Q: The target is a putative bacterial pterin-4-alpha-carbinolamine dehydratase: MTTLAEHTCEPCSSNAQPMSKDEAQEQLKSLSQWQIVEHDGIMKLSRSFTFSDFASALAFTQRVGDVAEQAGHHPVITTEWGKTTVTWWSHAIKGLHRNDFILAARTDEVVE

The starting nanobody, numbered sequentially along its chain, is: QVQLVETGGGLVQPGGSLRLSCTASGFTDEIRYMRWVRQAPGKGLEWLSGIYIVVGYITYADSVKGRFTISRDNAKNTLYLQMNSLQPDDTAVYFCAARTVRLEEDGNTVYRIYYWGQGTQVTVSS

Structure prediction before any mutation:
Amino acid sequence: MTTLAEHTCEPCSSNAQPMSKDEAQEQLKSLSQWQIVEHDGIMKLSRSFTFSDFASALAFTQRVGDVAEQAGHHPVITTEWGKTTVTWWSHAIKGLHRNDFILAARTDEVVE
Amino acid sequence: QVQLVETGGGLVQPGGSLRLSCTASGFTDEIRYMRWVRQAPGKGLEWLSGIYIVVGYITYADSVKGRFTISRDNAKNTLYLQMNSLQPDDTAVYFCAARTVRLEEDGNTVYRIYYWGQGTQVTVSS
Repeated sequence: MTTLAEHTCEPCSSNAQPMSKDEAQEQLKSLSQWQIVEHDGIMKLSRSFTFSDFASALAFTQRVGDVAEQAGHHPVITTEWGKTTVTWWSHAIKGLHRNDFILAARTDEVVE
Repeated sequence: QVQLVETGGGLVQPGGSLRLSCTASGFTDEIRYMRWVRQAPGKGLEWLSGIYIVVGYITYADSVKGRFTISRDNAKNTLYLQMNSLQPDDTAVYFCAARTVRLEEDGNTVYRIYYWGQGTQVTVSS
């Protein structure tokens, strides 16, 4: 069985339509610890991760950054003492693409 | 349950090379992270290298970066450690370790179990 994290990211055309709320909620069923949030009318996929200290939170940030570079698609990452928040969305379409869900699943794989 | 068995240790001269193998058996589909750790005589455990299985992300301790290479053969459920330019300070028992991850049926509870092999002795001596 192929997990979501193992799926191949697709090229995202600037002409692609962002996922509807219903489509995004359906995809979210495979990412139980992630949430859909909306900022300025843009749906984004976000999760906060808790750590024992800043060094651990920063090490996780580096691992997520490396995953993002390999995929050619990048999140917002906020790192603070004991906590890193990762937020995925597709800027070119101002919303969510299936790639954002794939990368969220890959983020979960490097949390520890 | 998961079982890990290390092989490939032995006696080698300084500057030599060895390739360690760690074969996993049992419920191996749940393995998400594997690593190599060593323990030199009279010392604590030293993490050397790890691989996040699903994404393929690999890390190394500074002490072995450039000399040791971790790799995995998914078909054989086998983790490798290629060790080059070995020195007496590399003398240790080398352990393979794995972490499994399972979600409960509720989708929110994460269950983790850590497994260790028995270790294989590497001795670097003239």

A: Every structure and outcome here is a computed prediction, not a laboratory measurement.

Q: The first mutant is Y52I, in the binder's CDR2. Does it bind better or worse than the start?

A: The start has no reliably modelled pose, so Y52 has no partners to name. The mutant is predicted to bind worse. Its placement is also uncertain, which leaves the drop unexplained, and the start remains the current lead.

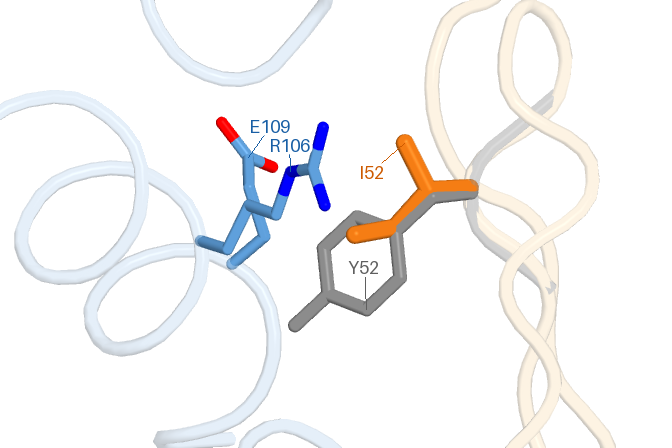
Y52I is shown near target R106 and E109, with the old binder laid onto the new pose, the old side chain gray, the new one orange and target residues blue. In every panel, a dashed line is a polar contact in that particular model; the discussion ignores those that don't recur across predictions.

Q: Binder R32, in CDR1, likewise has no dependable contacts. If we make R32K, do we lose affinity?

A: Yes, predicted affinity falls. Lysine keeps the positive charge, so charge alone seems insufficient, but neither pose is firm enough to say more.

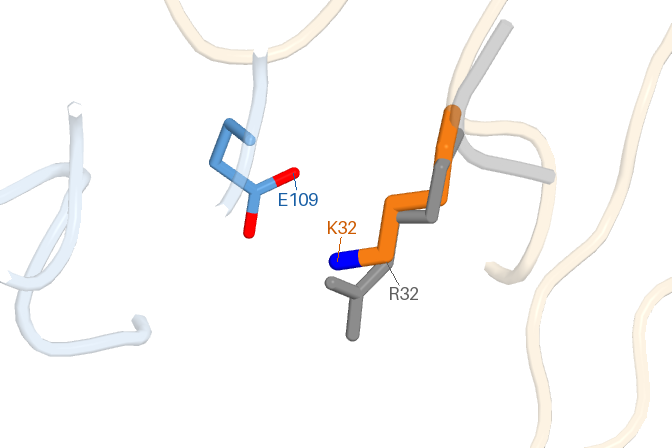
R32K is shown beside target E109.

Q: What happens to binding with R112G, at a CDR3 arginine whose partners are also unclear?

A: Computed binding decreases. Glycine removes the side chain and can loosen a loop, though without a trustworthy pose neither effect can be blamed.

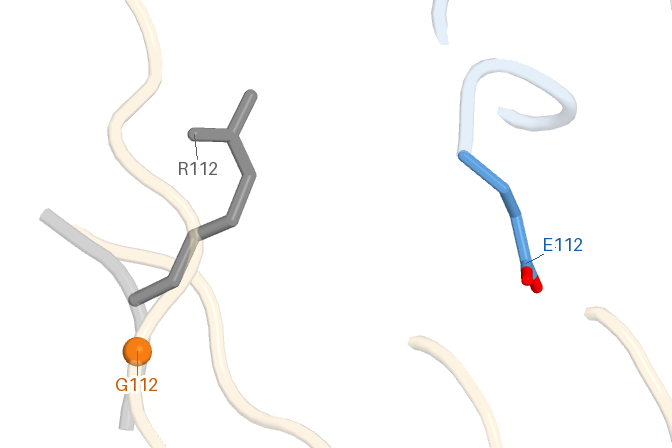
Binder mutation R112G is shown beside target E112.

Q: Back at binder Y52, still without defined contacts, is Y52R a help, a hindrance or neither?

A: A hindrance, by prediction. A flexible, charged side chain replaces the aromatic ring, and the complex remains too uncertain to show why that hurts.

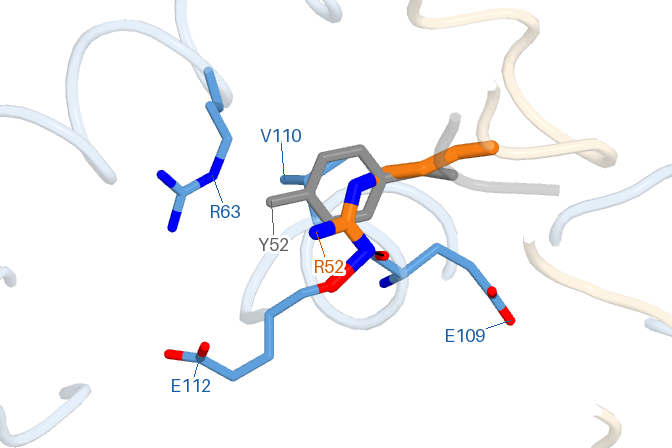
Y52R is shown with target R63, E109, V110 and E112.

Q: V55Q changes another CDR2 residue with no settled partners. Is binding better or worse?

A: Worse; modelled binding drops. Glutamine is longer and more polar than valine, but no reliable contacts connect that to the result. The start is still the current lead.

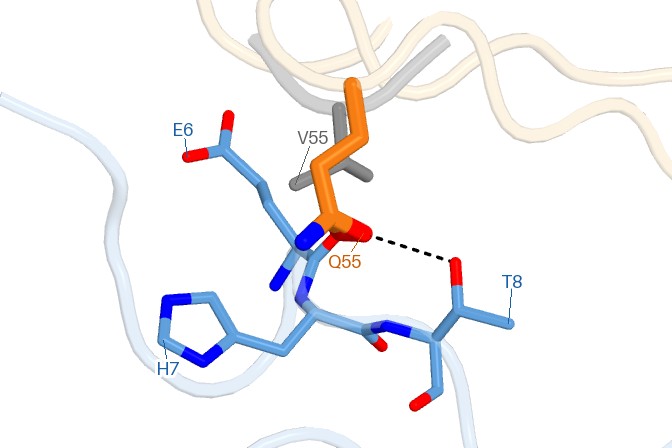
V55Q is shown near target E6, H7 and T8, with the old binder laid onto the new pose.

Q: Binder Y57, also in CDR2, cannot be placed against the target either. Does Y57L cost affinity?

A: No, predicted affinity rises greatly. The binder now takes a well-defined pose, with L57 resting against R63 and D66 on a target helix. The smaller leucine may fit along the carbon portions of those side chains where tyrosine is too bulky. Y57L is carried forward in the current lead.

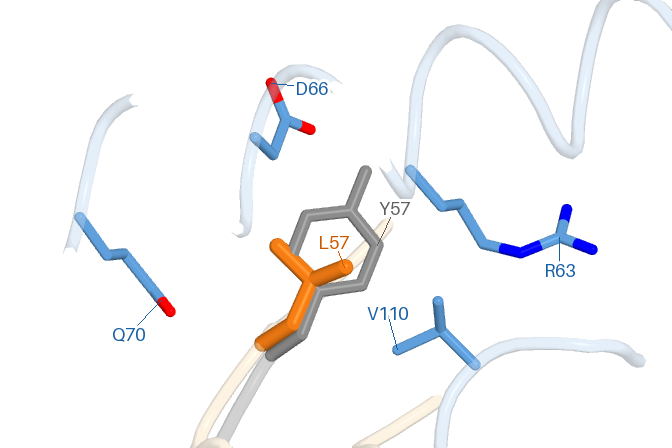
Y57L is shown with target R63, D66, Q70 and V110.

Q: In that pose, binder V55 lies against target R106 and E109. What happens if we introduce V55N?

A: Predicted binding decreases sharply, and the pose becomes uncertain again. Asparagine is close to valine in size but polar, which suggests that this helical patch prefers a nonpolar partner.

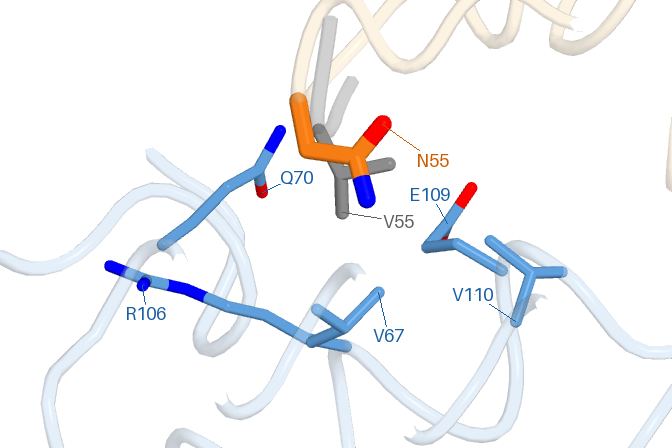
V55N is shown on the earlier design's pose with target V67, Q70, R106, E109 and V110.

Q: And the verdict on V55G, which removes that same side chain from target R106 and E109?

A: A large hindrance in the prediction, again with no dependable pose. Glycine offers nothing to pack and adds flexibility, so valine probably both fills space and steadies the loop.

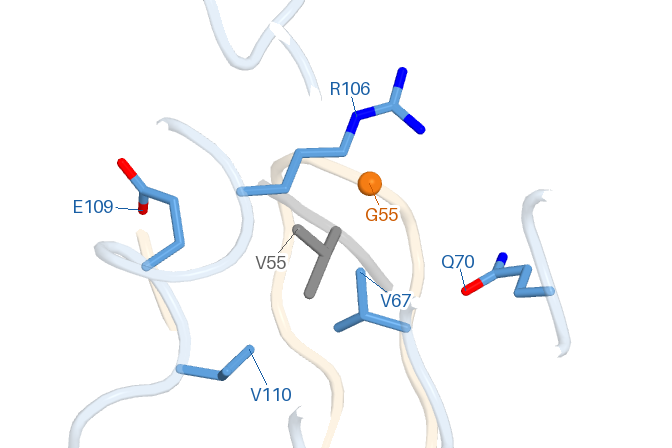
V55G is shown with target V67, Q70, R106, E109 and V110.

Q: Binder R99, in CDR3, presses against the target's last residue, E112, and forms a salt bridge with it. Does R99N bind better or worse than the current lead?

A: Worse; expected binding drops. N99 makes a hydrogen bond to target E112, but the salt bridge goes, as does binder Y114's hydrogen bond to the same residue. A short, neutral amide seems a weak substitute for arginine's reach and charge.

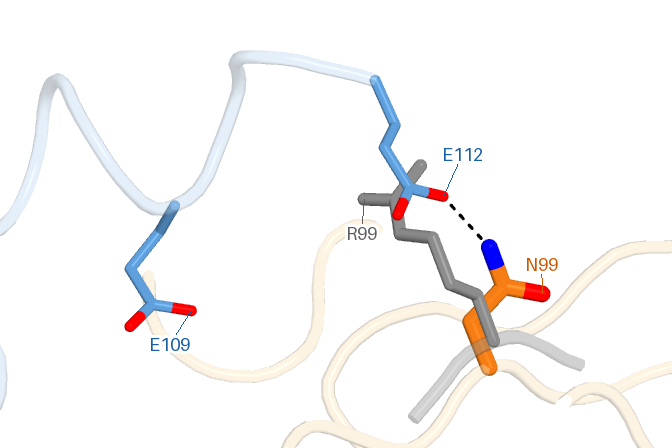
R99N is shown with target E109 and E112.

Q: Binder Y52 now nestles against target R63, V110 and E112, hydrogen bonding to R63 and the backbone of E112. Do we lose affinity with Y52S?

A: Yes, computed affinity falls steeply, and the binder has no clear placement. Serine keeps a hydroxyl, but is probably too short to reach those partners or fill the ring's space.

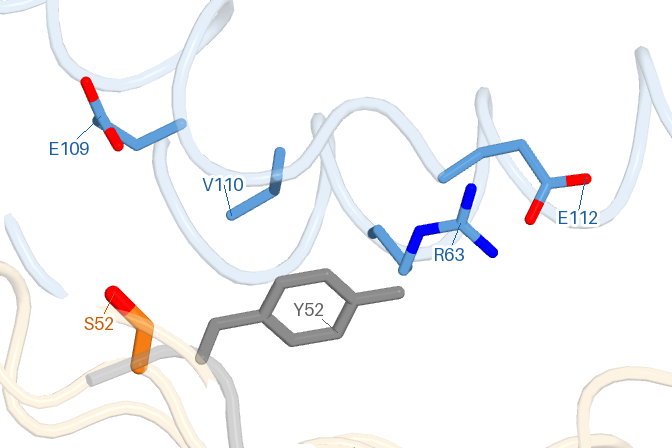
Y52S is shown with target R63, E109, V110 and E112.

Q: Binder D106, in CDR3, makes no lasting contact with the target. What does D106Y do to binding?

A: Predicted binding increases. Y106 leans on target K29, and its backbone hydrogen bonds to target S30. Binder N108 also gains contact with S30 and hydrogen bonds to the backbone of target K29 and L31. The ring may settle this stretch of CDR3 against the end of the target helix. D106Y joins Y57L in the current lead.

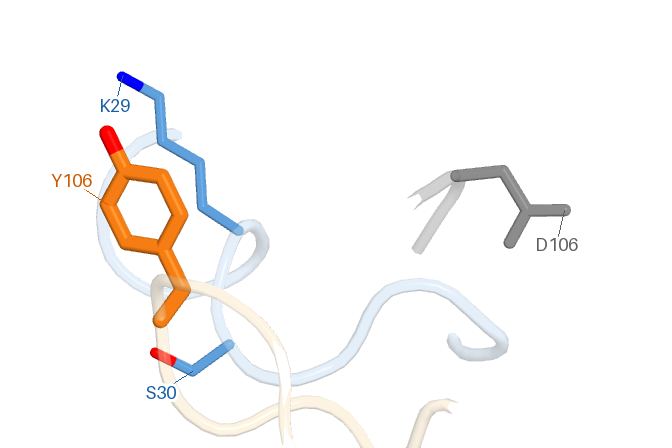
D106Y is shown near target K29 and S30, with the old binder laid onto the new pose.

Q: R99L replaces the binder arginine that touches and pairs with target E112. A help, a hindrance or neither?

A: A large hindrance to modelled binding. L99 still touches E112 but cannot form a salt bridge. Elsewhere, binder V54 and Y106 lose their packing with target E6 and K29 respectively, and binder V55 loses its backbone hydrogen bond to target Q70. Together with R99N, this suggests that the charge pair helps position the wider interface.

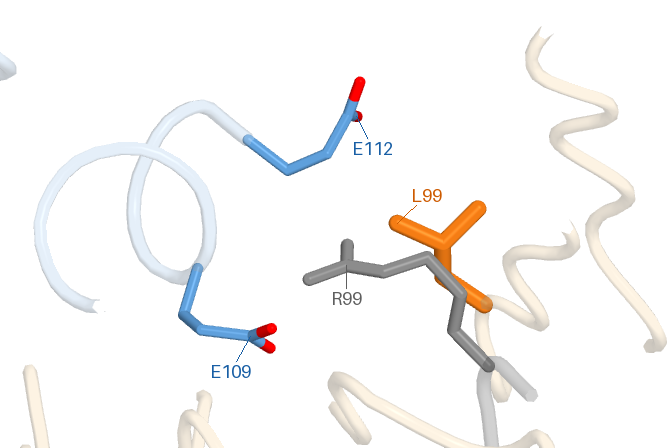
R99L is shown with target E109 and E112.

Q: Y52T puts threonine where the binder's ring meets target R63, V110 and E112. Is that better or worse than the current lead?

A: Far worse; predicted binding drops and no convincing pose remains. As with serine, a hydroxyl on a short side chain apparently cannot stand in for tyrosine.

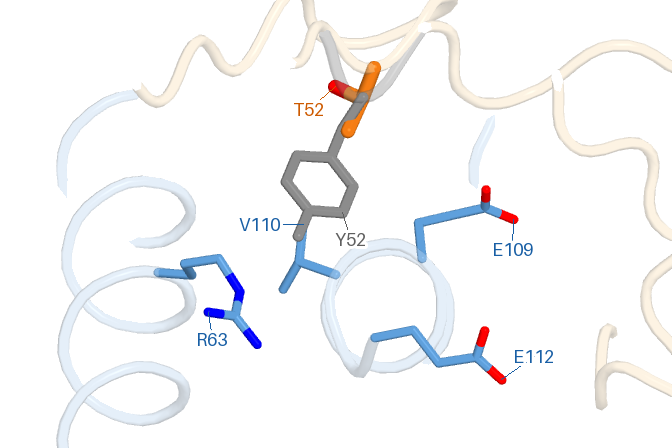
Y52T is shown on the earlier design's pose with target R63, E109, V110 and E112.

Q: Binder L57 sits against target R63 and D66. If we make L57Q, do we lose affinity?

A: Yes, expected affinity falls a long way. Q57 touches both residues and even adds a hydrogen bond to the backbone of R63. However, the backbone hydrogen bonds from binder V55 to target Q70 and from binder Y106 to target S30 disappear. Leucine's compact, nonpolar shape may seat the binder in a way the added bond cannot make up for.

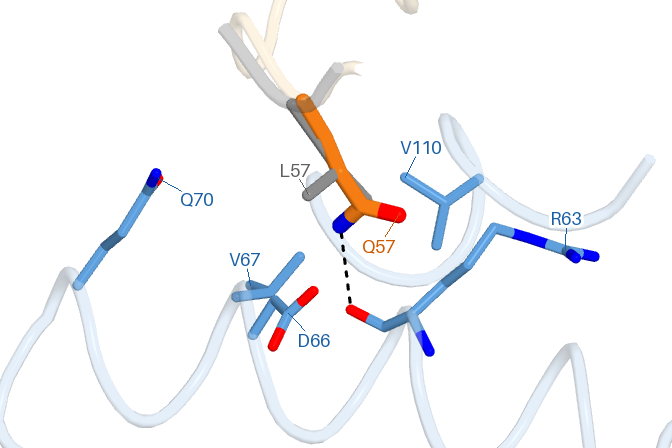
L57Q is shown with target R63, D66, V67, Q70 and V110.

Q: Binder E104, in CDR3, has no consistent target partner. What happens with E104D?

A: Computed binding increases greatly. D104 only grazes target M1, so the contacts do not explain the gain. Aspartate keeps the charge on a shorter side chain and might favor a useful loop shape, but that is conjecture. The current lead now carries Y57L, D106Y and E104D.

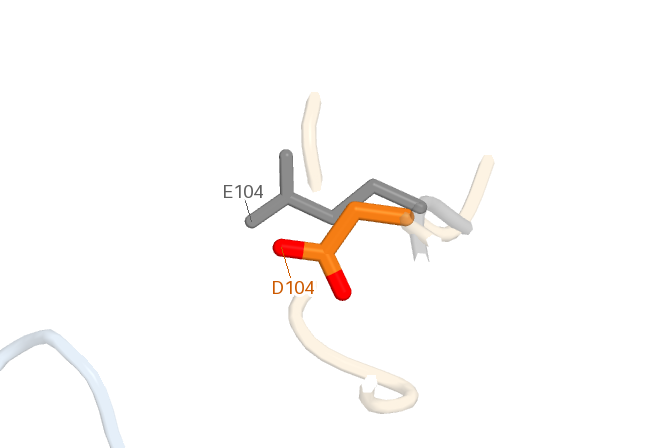
E104D is shown with no target residue close enough to draw.

Q: Binder R32 only brushes target T3 and E109. What is the verdict on R32Y?

A: A large predicted hindrance, leaving the pose unresolved. Such light contacts do not account for it. Since lysine also fares worse in the starting design, arginine's particular shape or charged group may matter here.

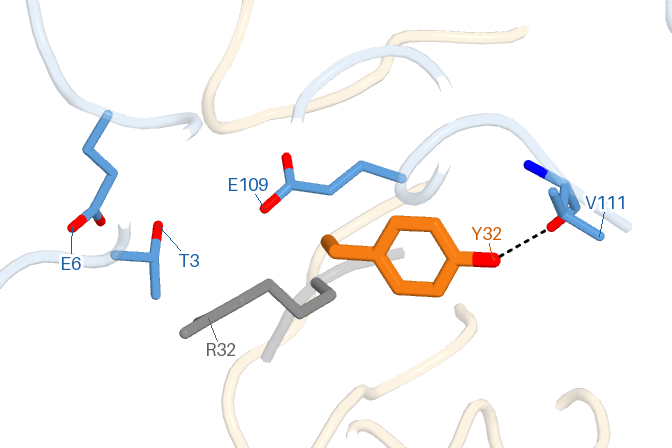
R32Y is shown with target T3, E6, E109 and V111.

Q: Binder E105, in CDR3, makes glancing contact with target M1. Does E105I bind better or worse?

A: Neither; predicted binding is about the same. I105 touches M1 just as lightly, so the charge here probably contributes little. The current lead keeps E105.

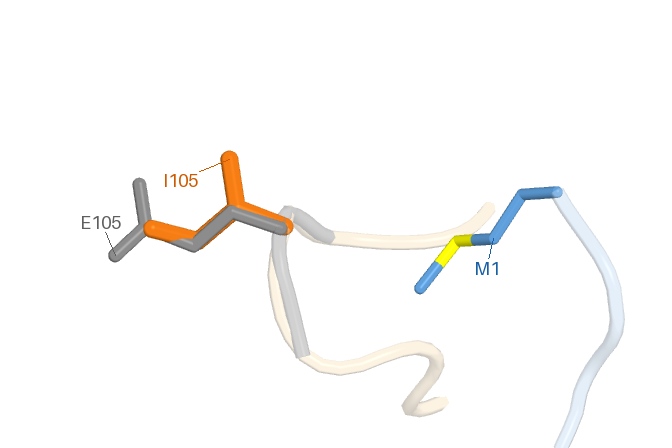
E105I is shown beside target M1.

Q: Binder Y52 still lies against target R63, V110 and E112, with hydrogen bonds to R63 and the E112 backbone. Does Y52F, which removes only the hydroxyl, cost affinity?

A: Yes, modelled affinity falls. F52 keeps the packing but loses those hydrogen bonds. Binder R99 gives up its packing and salt bridge with target E112 for a hydrogen bond to the backbone of target V111, and binder V54 leaves target E6. The ring appears to sustain the pose, while the hydroxyl may help organize the target's tail.

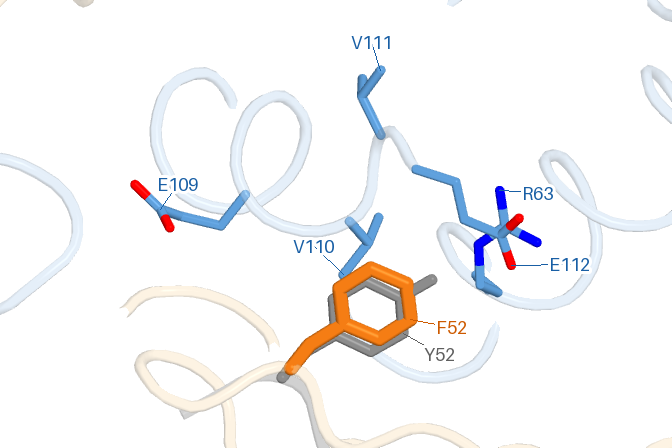
Y52F is shown with target R63, E109, V110, V111 and E112.

Q: Binder Y111, in CDR3, has no persistent target contact. What happens to binding with Y111K?

A: Predicted binding stays put. K111 finds no regular partner either, which probably explains why such a different side chain is tolerated. The mutation is not carried forward.

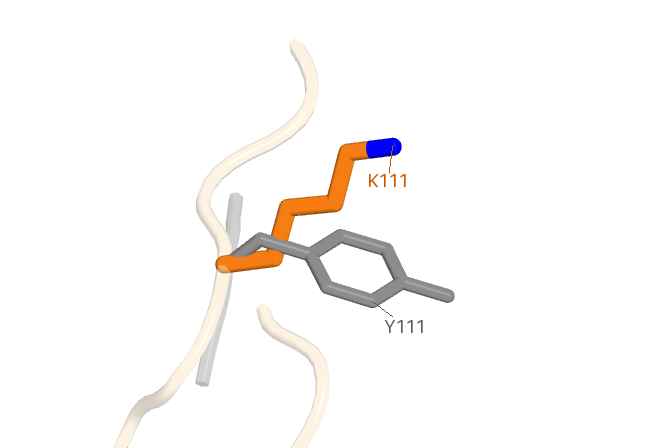
Y111K is shown with no target residue near enough to draw.

Q: Which design ranks best overall?

A: The one carrying Y57L, E104D and D106Y, which has a confidently modelled interface and is predicted to bind far better than the start: QVQLVETGGGLVQPGGSLRLSCTASGFTDEIRYMRWVRQAPGKGLEWLSGIYIVVGLITYADSVKGRFTISRDNAKNTLYLQMNSLQPDDTAVYFCAARTVRLDEYGNTVYRIYYWGQGTQVTVSS

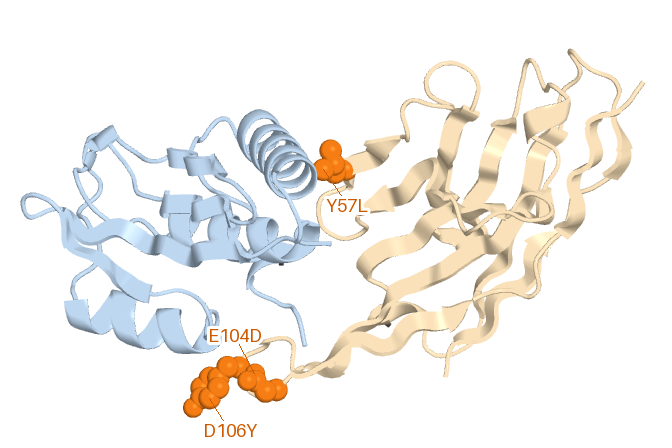
The whole final complex is shown with the target pale blue, the binder pale orange and the side chains that differ from the start as orange spheres.

Q: What does this target want from a binder?

A: The predictions favor a CDR2 that sets compact, mostly nonpolar side chains against the target's helices. Binder L57 meets target R63 and D66, with binder T59 also against R63. Binder V54 meets target A5, E6 and E109, while binder V55 meets target V67 and R106 and hydrogen bonds through its backbone to target Q70. At binder position 52, tyrosine outranks every replacement tried, probably because it supplies both a ring and a far-reaching hydroxyl.

In CDR3, they favor positive charge and hydrogen bond donors around target E112, which forms salt bridges with binder R99 and R112 and a hydrogen bond with binder Y114. Binder Y106 and N108 add packing and hydrogen bonds along target K29 to S32. Aspartate at binder position 104 and arginine at 32 are also preferred, for reasons the contacts leave open.

The predictions argue against neutralizing binder R99, removing the side chain of binder R112, putting glycine or a polar amide at 55, or using tyrosine or glutamine at 57. Binder positions 105 and 111 look more forgiving, though each is judged on a single substitution.